# Interface changes in a nanobody designed against CopZ

The target was the copper chaperone CopZ from Bacillota.

Target sequence: MEKQTFIVEGMSCNHCKNAVETAVGALPGVKTAEVDLAAKQLTVEFDASILSIARIKSAIEEQGYDVA

Starting nanobody (VHH), numbered sequentially along the chain: QVQLQESGGGLVQPGSSLRLSCAASGFTFSDHAMHWVRQAPGKGPEWVSIINKRGHRSNYATSVKGRFSISRDNPSKTLYLQMNSLRPEDSAVYYCARDRPYDPSDSDDMDDHFYRGQGTQVTVSS

The predicted pose of the binder on its target:
């Protein structure tokens, strides 16, 4: 399991947090996906043998948010 | 200072279309995702839509998905909301919004998490 933190721009509210956590948490291989609104960060614990960082970034961006 | 000014609201019949505009100033518009938020009388704010800073990714509340389209023009610092197939339940003041720096002492109220303008009234009535 790997743990990666992403800086996610545009997350301003609990709706934004829920949308990002839900989208990333539904990806195959994700164990946890937790947003810290204060830091504008998503921390993902995932199986790197089946899920790439690029796919996680794409899932965030599909919700309308930019990844630094 | 962040300034946002909405326009384009009005009184329309159900099924009509309206296009809202928002003029932005006081910040680098192209560096920020933008949102639309609406508030009906006597209700709390409802998030409507987001568009990313480059304008190629967007998302919508379930209640408006398929009917509303968000867009932006970064050179002119303008945000848009195209509203089609309007319903009486879409009646609200619509606000253009940009994220605020997060402060954990703030409430969960959307006004504490967004800069927004004065809003533009949309009324859908027969």

Every structure and effect on binding described here was computed, not measured.

## Contacts across the three CDRs

Round 1 combined Asp31Tyr+Tyr102Phe in the binder. Asp31 in CDR1 had no stable target contact, while Tyr102 in CDR3 rested against target Leu37 and Ala38. With both changes in place, predicted affinity held roughly level, and the starting design remained the incumbent. Tyr31 only grazed target Glu9, and Phe102 kept the Ala38 contact, suggesting that the hydroxyl at 102 contributed little.

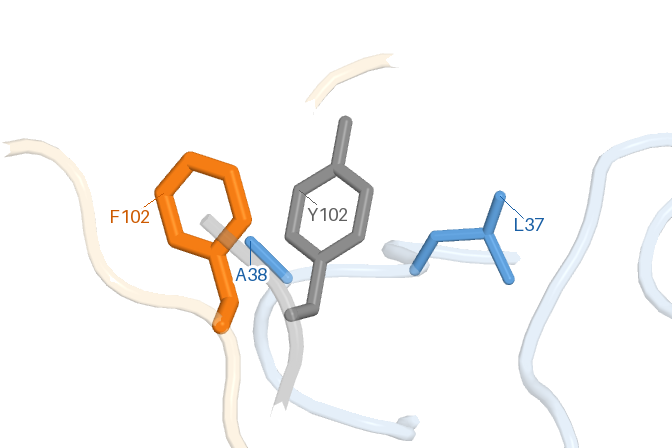
Tyr102Phe beside target Leu37 and Ala38, with the old side chain in gray, the new one in orange and target residues in blue. The close-ups each come from a single predicted structure, whose polar contacts are dashed; the text goes by what most predictions agree on, which may be fewer bonds.

Round 2 tested Ile50Gln+His113Thr. Ile50 in CDR2 lay against target Gly64 and Tyr65, and His113 in CDR3 touched target Ser12 and hydrogen-bonded to its backbone. The variant was predicted to bind less tightly than the incumbent and was dropped. It could not be placed reliably on the target, so contacts offered no explanation.

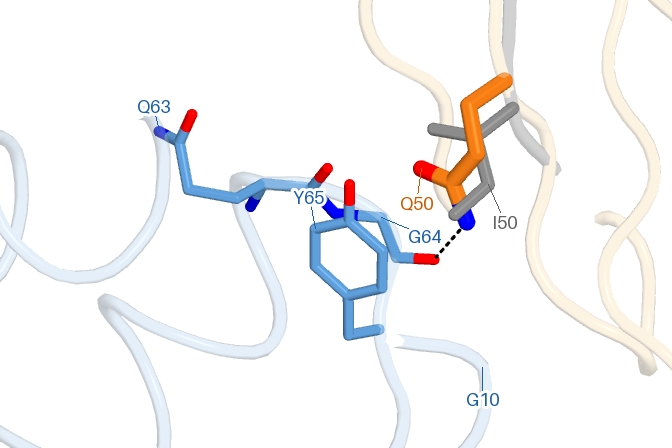
Ile50Gln with target Gly10, Gln63, Gly64 and Tyr65.

Round 3 introduced Ala33Asn in CDR1, where the alanine had just brushed target Gly10. The change was expected to tighten binding and was carried forward. Asn33 lightly touched target Glu9, Gly10, Gly64 and Tyr65. Elsewhere, binder Arg57 gained salt bridges to target Glu61 and Asp66, while the losses included a bridge from binder Asp99 to target Lys40. The benefit may therefore have come indirectly, through a shift in how the nanobody sat.

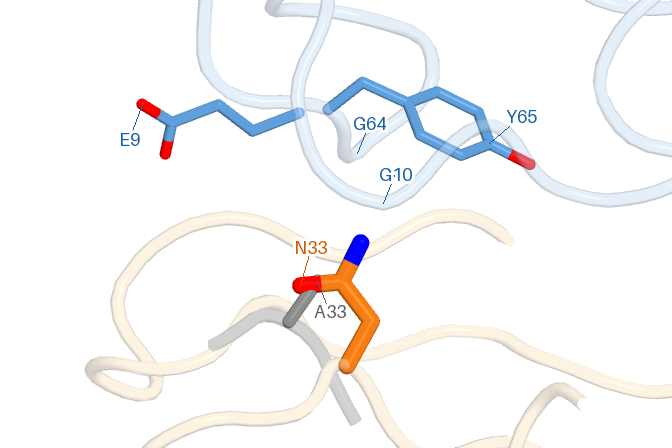
Ala33Asn with target Glu9, Gly10, Gly64 and Tyr65.

Round 4 paired Arg57Asn+Phe114Tyr. Besides forming its salt bridges, Arg57 in CDR2 leaned on target Glu61 and Gly64, and Phe114 in CDR3 met target Cys13. Predicted affinity fell, and the incumbent stayed. Asn57 still touched Glu61 but formed no salt bridges, and Tyr114 only skimmed target Ser12 and Cys13. Reduced contact at either site could have been responsible.

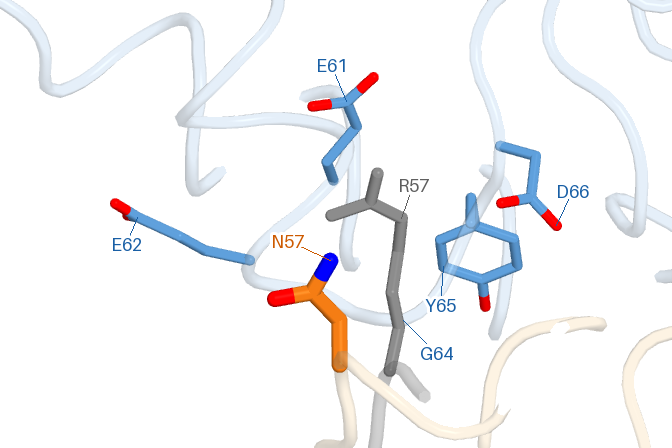
Arg57Asn with target Glu61, Glu62, Gly64, Tyr65 and Asp66.

Round 5 made two CDR3 changes, Asp99Ser+His113Asp. Asp99 had touched and hydrogen-bonded to target Ser12, and His113 now lay against target Cys13. The modelled complex was tighter, and the variant became the incumbent. Ser99 kept the hydrogen bond and reached Cys13, while Asp113 contacted target Cys13, Asn14 and His15 and bonded to the His15 backbone. A carboxylate plausibly suited this spot, since the start of a helix exposes backbone NH groups, but the round did not separate the two changes.

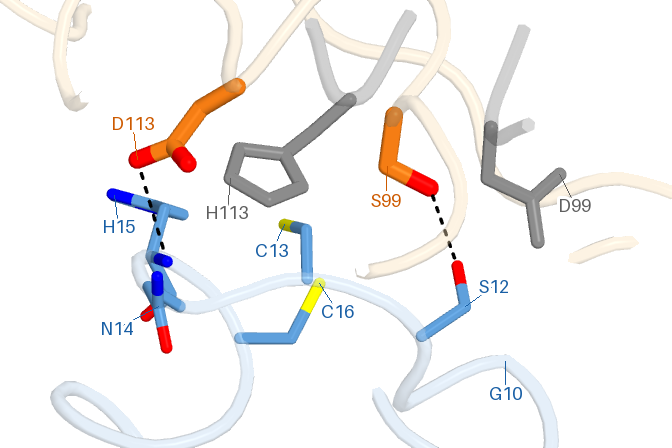
Asp99Ser+His113Asp with target Gly10 and Ser12 through Cys16.

Round 6 tried Lys53Pro in CDR2, where the lysine formed a salt bridge with target Glu9. Adding the proline was predicted to strengthen binding, and it was kept. Pro53 made only glancing contact with target Asp66, and binder Ser99 lost its hydrogen bond to target Ser12. The contacts did not explain the gain, although proline may have stiffened the loop in a useful shape.

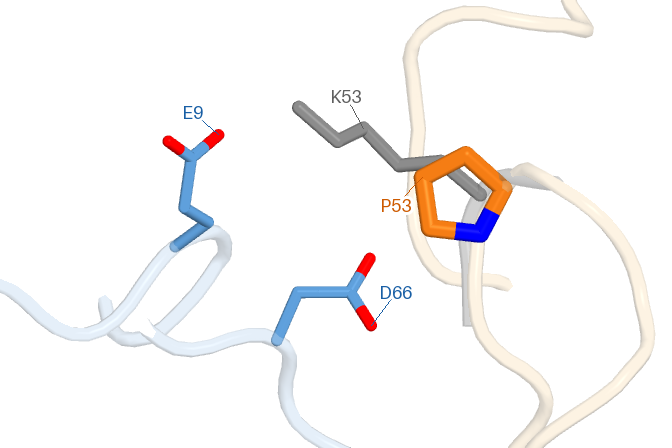
Lys53Pro with target Glu9 and Asp66.

## CDR2 and CDR3 against the target loops

Round 7 combined Asn52Lys+Arg57Asn. Asn52 touched and hydrogen-bonded to target Asp66, and Arg57 bridged to target Glu61 and Asp66. Computed affinity fell sharply, and the pair was discarded. No dependable binding geometry emerged. Replacing both partners of Asp66 together may have undone the polar network around it, even though lysine supplied a positive charge.

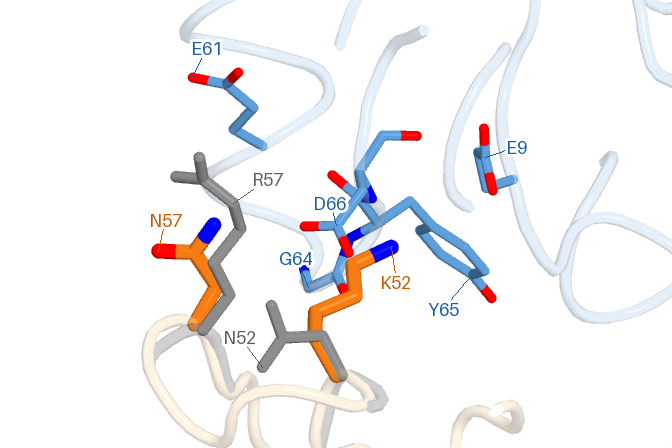
Asn52Lys+Arg57Asn laid onto the earlier design's pose, with target Glu9, Glu61, Gly64, Tyr65 and Asp66.

Round 8 examined Ile50Gln alone, at the contact with target Gly64 and Tyr65. The variant was predicted to bind far less tightly than the incumbent and was not kept. Gln50 retained both contacts and added hydrogen bonds to Tyr65 and the target Gln63 backbone, while binder Asn52 lost its packing against target Asp66. The new bonds probably could not repay the cost of removing water from an amide at a site suited to a hydrophobic side chain.

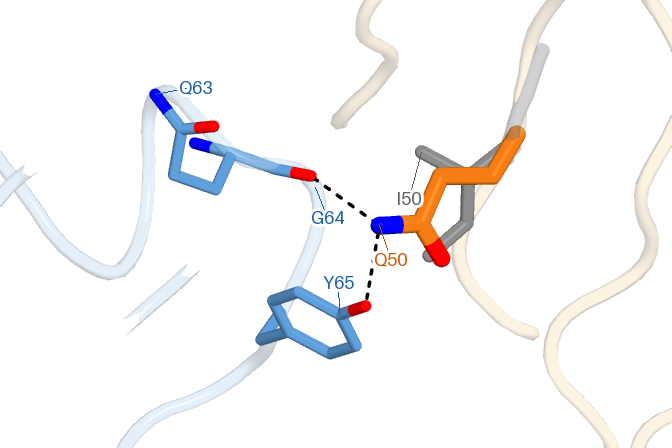
Ile50Gln with target Gln63, Gly64 and Tyr65.

Round 9 tested Tyr102Leu+Phe114Glu. Tyr102 rested on target Leu37 and Ala38 and shared a main-chain hydrogen bond with target Ser12, whereas Phe114 by then only grazed target Cys13. The pair was expected to weaken binding greatly and was set aside. Its placement on the target was uncertain. Loss of aromatic surface or an extra negative charge beside binder Asp113 could have contributed.

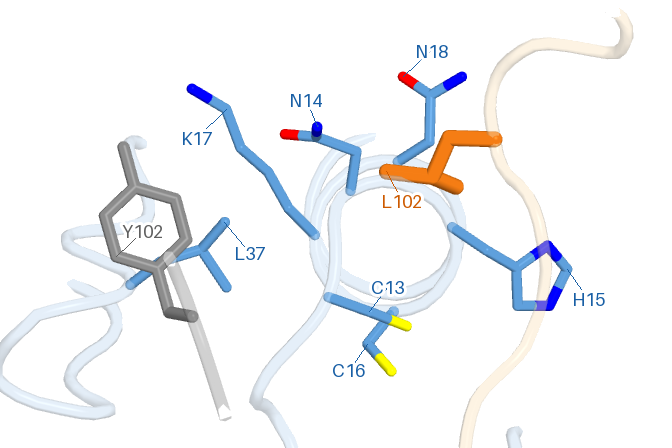
Tyr102Leu laid onto the earlier design's pose, with target Cys13 through Asn18 and Leu37.

Round 10 introduced Asn52Ser+Asp113Ile. Asn52 hydrogen-bonded to target Asp66, and Asp113 touched target Cys13 and bonded to the target His15 backbone. Predicted affinity dropped steeply, leaving the incumbent in place. The modelled arrangement was too uncertain to interpret, but serine has a shorter reach than asparagine and an isoleucine side chain cannot hydrogen-bond, so both polar links may have suffered.

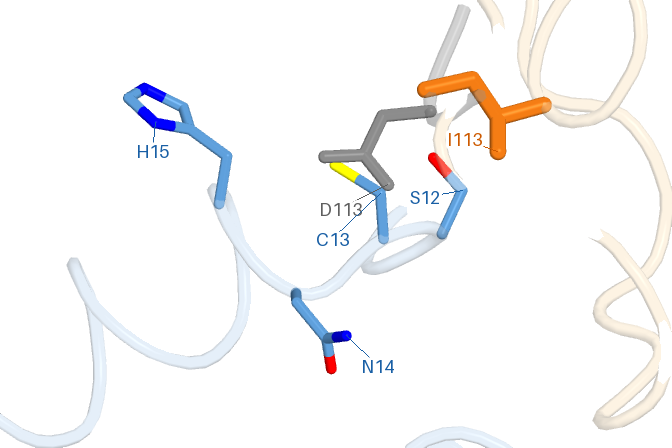
Asp113Ile with target Ser12, Cys13, Asn14 and His15.

## The Glu61 and Asn14 helices and their surroundings

Round 11 made the change Arg57Tyr, replacing the residue that lay along target Glu61 and Gly64 and bridged to Glu61 and Asp66. The variant was predicted to bind about as tightly as the incumbent, so arginine stayed. Tyr57 preserved the packing and hydrogen-bonded to Glu61, and binder Asn33 gained a bond to the Gly64 backbone. A large hydrogen-bond donor could apparently stand in for the positive charge.

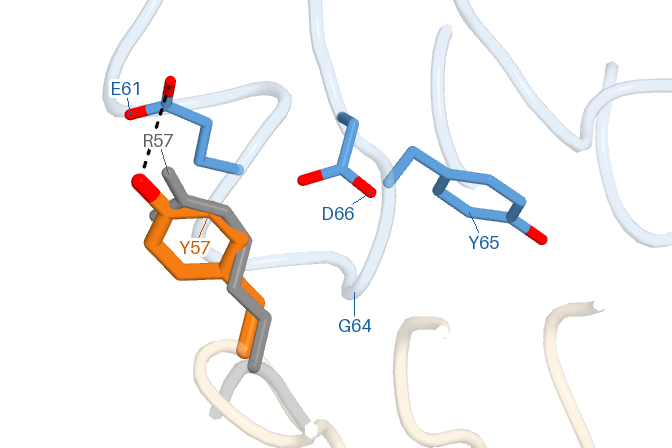
Arg57Tyr with target Glu61, Gly64, Tyr65 and Asp66.

Round 12 tried Asn59Tyr in CDR2, where the asparagine touched and hydrogen-bonded to target Gln63. The change was expected to make binding much weaker and was rejected. Tyr59 lay against target Glu62 and Gln63 without the hydrogen bond, suggesting that a bulky ring was a poor substitute for a compact polar partner.

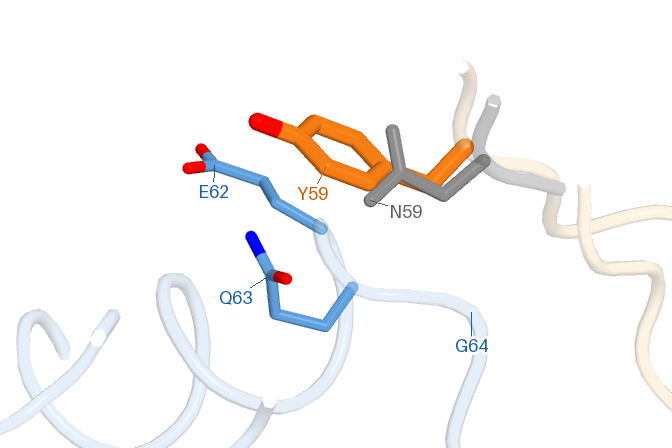
Asn59Tyr with target Glu62, Gln63 and Gly64.

Round 13 paired Ser58Thr+Asp113Glu. Ser58 in CDR2 brushed target Glu62 and Gly64, and Asp113 engaged target Cys13 and the His15 backbone. Predicted affinity rose, and both changes entered the incumbent. Thr58 made the same faint contacts as serine, whereas Glu113 lay against target Cys13 and Asn14 and hydrogen-bonded to both the backbone and the side chain of Asn14. The longer acid may have fitted the helix start better, though a contribution from Thr58 could not be excluded.

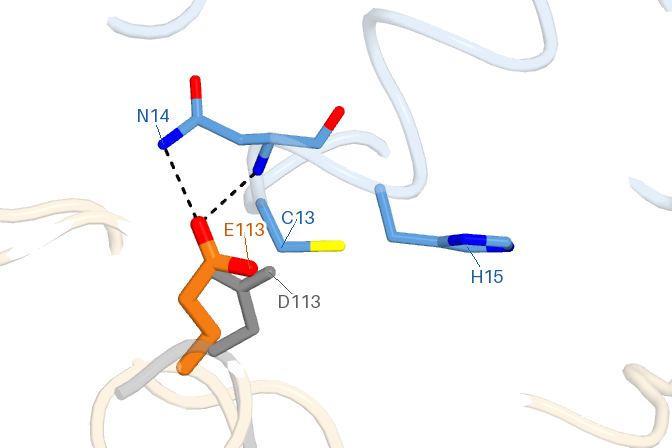
Asp113Glu with target Cys13, Asn14 and His15.

Round 14 tested Pro53His, at a position that scarcely reached target Asp66. The modelled complex was less tight than the incumbent's, and proline was retained. His53 only skimmed target Glu9 and Asp66, and binder Glu113 gained a bond to the target His15 backbone. These contacts did not account for the loss, which was consistent with proline shaping the loop.

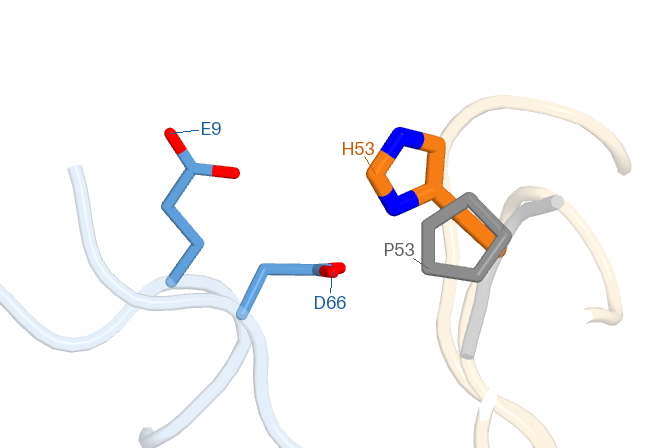
Pro53His with target Glu9 and Asp66.

Round 15 restored two earlier residues through Pro53Lys+Glu113Asp. Pro53 grazed target Asp66, and Glu113 engaged target Cys13 and Asn14. The pair was predicted to weaken binding and was not adopted. Lys53 regained its salt bridge to target Glu9, and Asp113 bonded to the backbones of target Asn14 and His15 but not to the Asn14 side chain. Nearby CDR3 contacts also shifted. The result agreed with rounds 6 and 13 without showing which reversal mattered more.

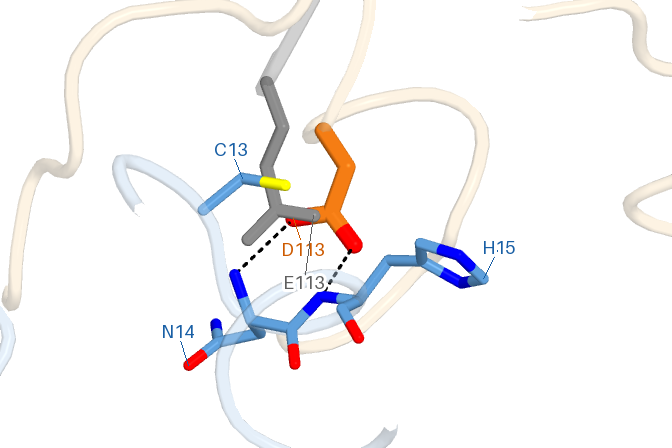
Glu113Asp with target Cys13, Asn14 and His15.

## Around target Cys13 and Tyr65

Round 16 introduced Ser99Lys, where the serine lightly touched target Gly10, Ser12, Cys13 and Cys16. Computed affinity fell by a wide margin, and serine stayed. The variant had no reliable position on the target, but a long, charged side chain may have been hard to accommodate among so many neighbors.

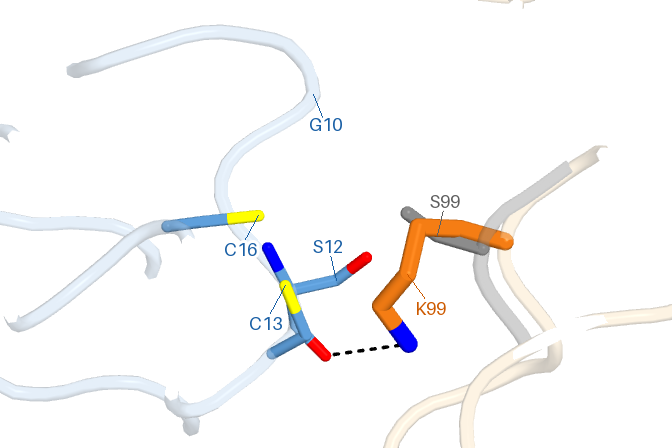
Ser99Lys with target Gly10, Ser12, Cys13 and Cys16.

Round 17 tested Ser99Asp, returning the starting residue to the same lightly contacting site. The variant was predicted to bind far less tightly than the incumbent and was dropped. Asp99 made only marginal contact with target Gly10, Ser12 and Cys13. With both charges disfavored, the site seemed to prefer a small neutral residue. Ser99 may thus have contributed in round 5, although the surrounding sequence had since changed.

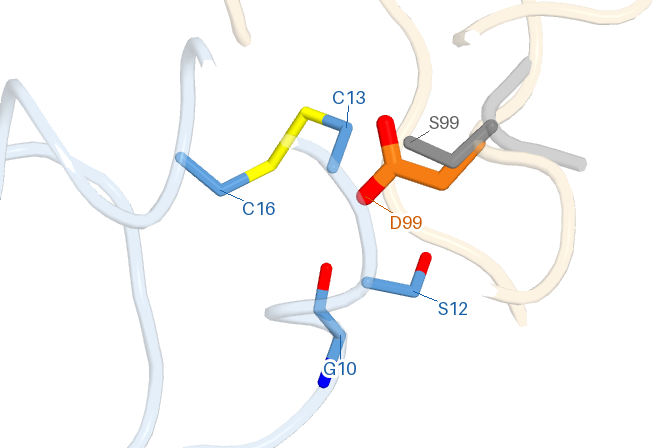
Ser99Asp with target Gly10, Ser12, Cys13 and Cys16.

Round 18 combined Ile50Leu+Asn52His. Ile50 sat against target Gly64 and Tyr65, and Asn52 hydrogen-bonded to target Asp66. Adding the pair was expected to make binding much weaker, and the incumbent stood. No trustworthy arrangement was obtained. Altered branching at 50 or a larger ring at 52 might have spoiled a close fit.

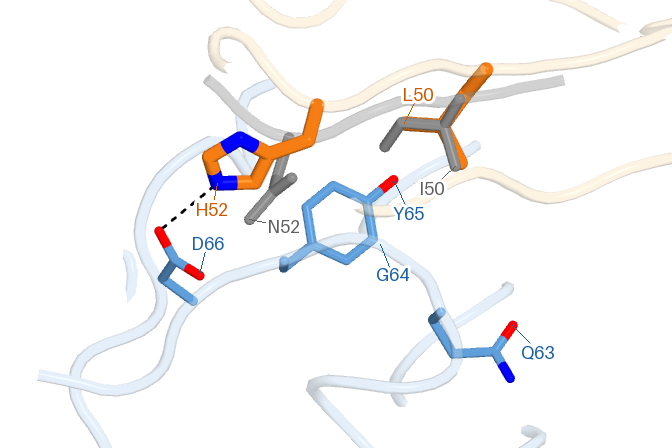
Ile50Leu+Asn52His with target Gln63, Gly64, Tyr65 and Asp66.

Round 19 tried Glu113Met, replacing the acid that touched target Cys13 and hydrogen-bonded to target Asn14. Predicted affinity fell, and glutamate was kept. Met113 lay against target Cys13 and His15 without hydrogen bonds, although binder Asp108 gained one to Asn14. Nonpolar contact apparently could not replace a carboxylate at the helix start.

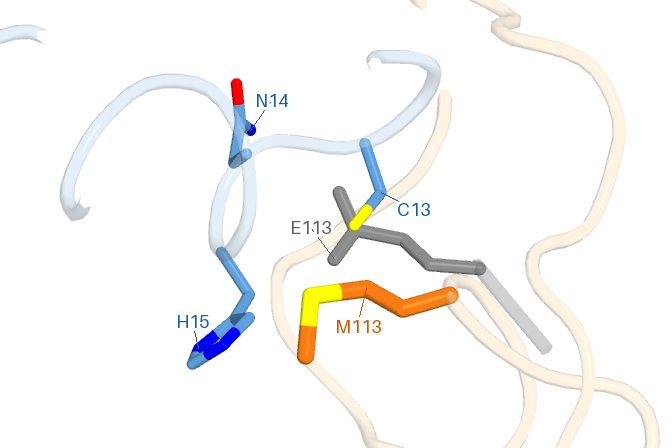
Glu113Met with target Cys13, Asn14 and His15.

## The interface as a whole

The best design was the incumbent from round 13, carrying Ala33Asn+Lys53Pro+Ser58Thr+Asp99Ser+His113Glu. It was predicted to bind far more tightly than the starting nanobody, with moderate confidence in its modelled interface.

Final sequence: QVQLQESGGGLVQPGSSLRLSCAASGFTFSDHNMHWVRQAPGKGPEWVSIINPRGHRTNYATSVKGRFSISRDNPSKTLYLQMNSLRPEDSAVYYCARSRPYDPSDSDDMDDEFYRGQGTQVTVSS

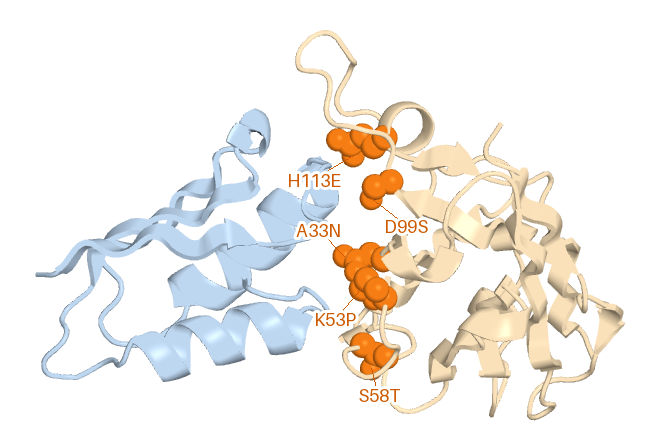
The whole final complex, with the target in pale blue, the binder in pale orange and side chains that differ from the start as orange spheres.

In CDR2, the predictions favored hydrophobic Ile50 against target Gly64 and Tyr65, compact amides at 52 and 59 to hydrogen-bond with target Asp66 and Gln63, and a large donor at 57, arginine or tyrosine, facing target Glu61. Proline at 53 and, in CDR1, asparagine at 33 were preferred despite little direct contact.

In CDR3, they favored an acid at 113, with glutamate in the best design, at the helix beginning with target Asn14, along with small, neutral serine at 99 and probably an aromatic ring at 102 near target Leu37 and Ala38. Framework Trp47 on target His15, the binder Arg100 backbone on target Ser12 and binder Phe114 on target Cys13 completed the interface, though none was varied alone.

The predictions argued against glutamine at 50, tyrosine at 59, either charge at 99, lysine or histidine at 53 and methionine at 113. Replacements of Asn52 and Phe114, and asparagine at 57, also fared poorly, but were tested only in pairs. Added hydrogen bonds or salt bridges did not by themselves ensure tighter predicted binding.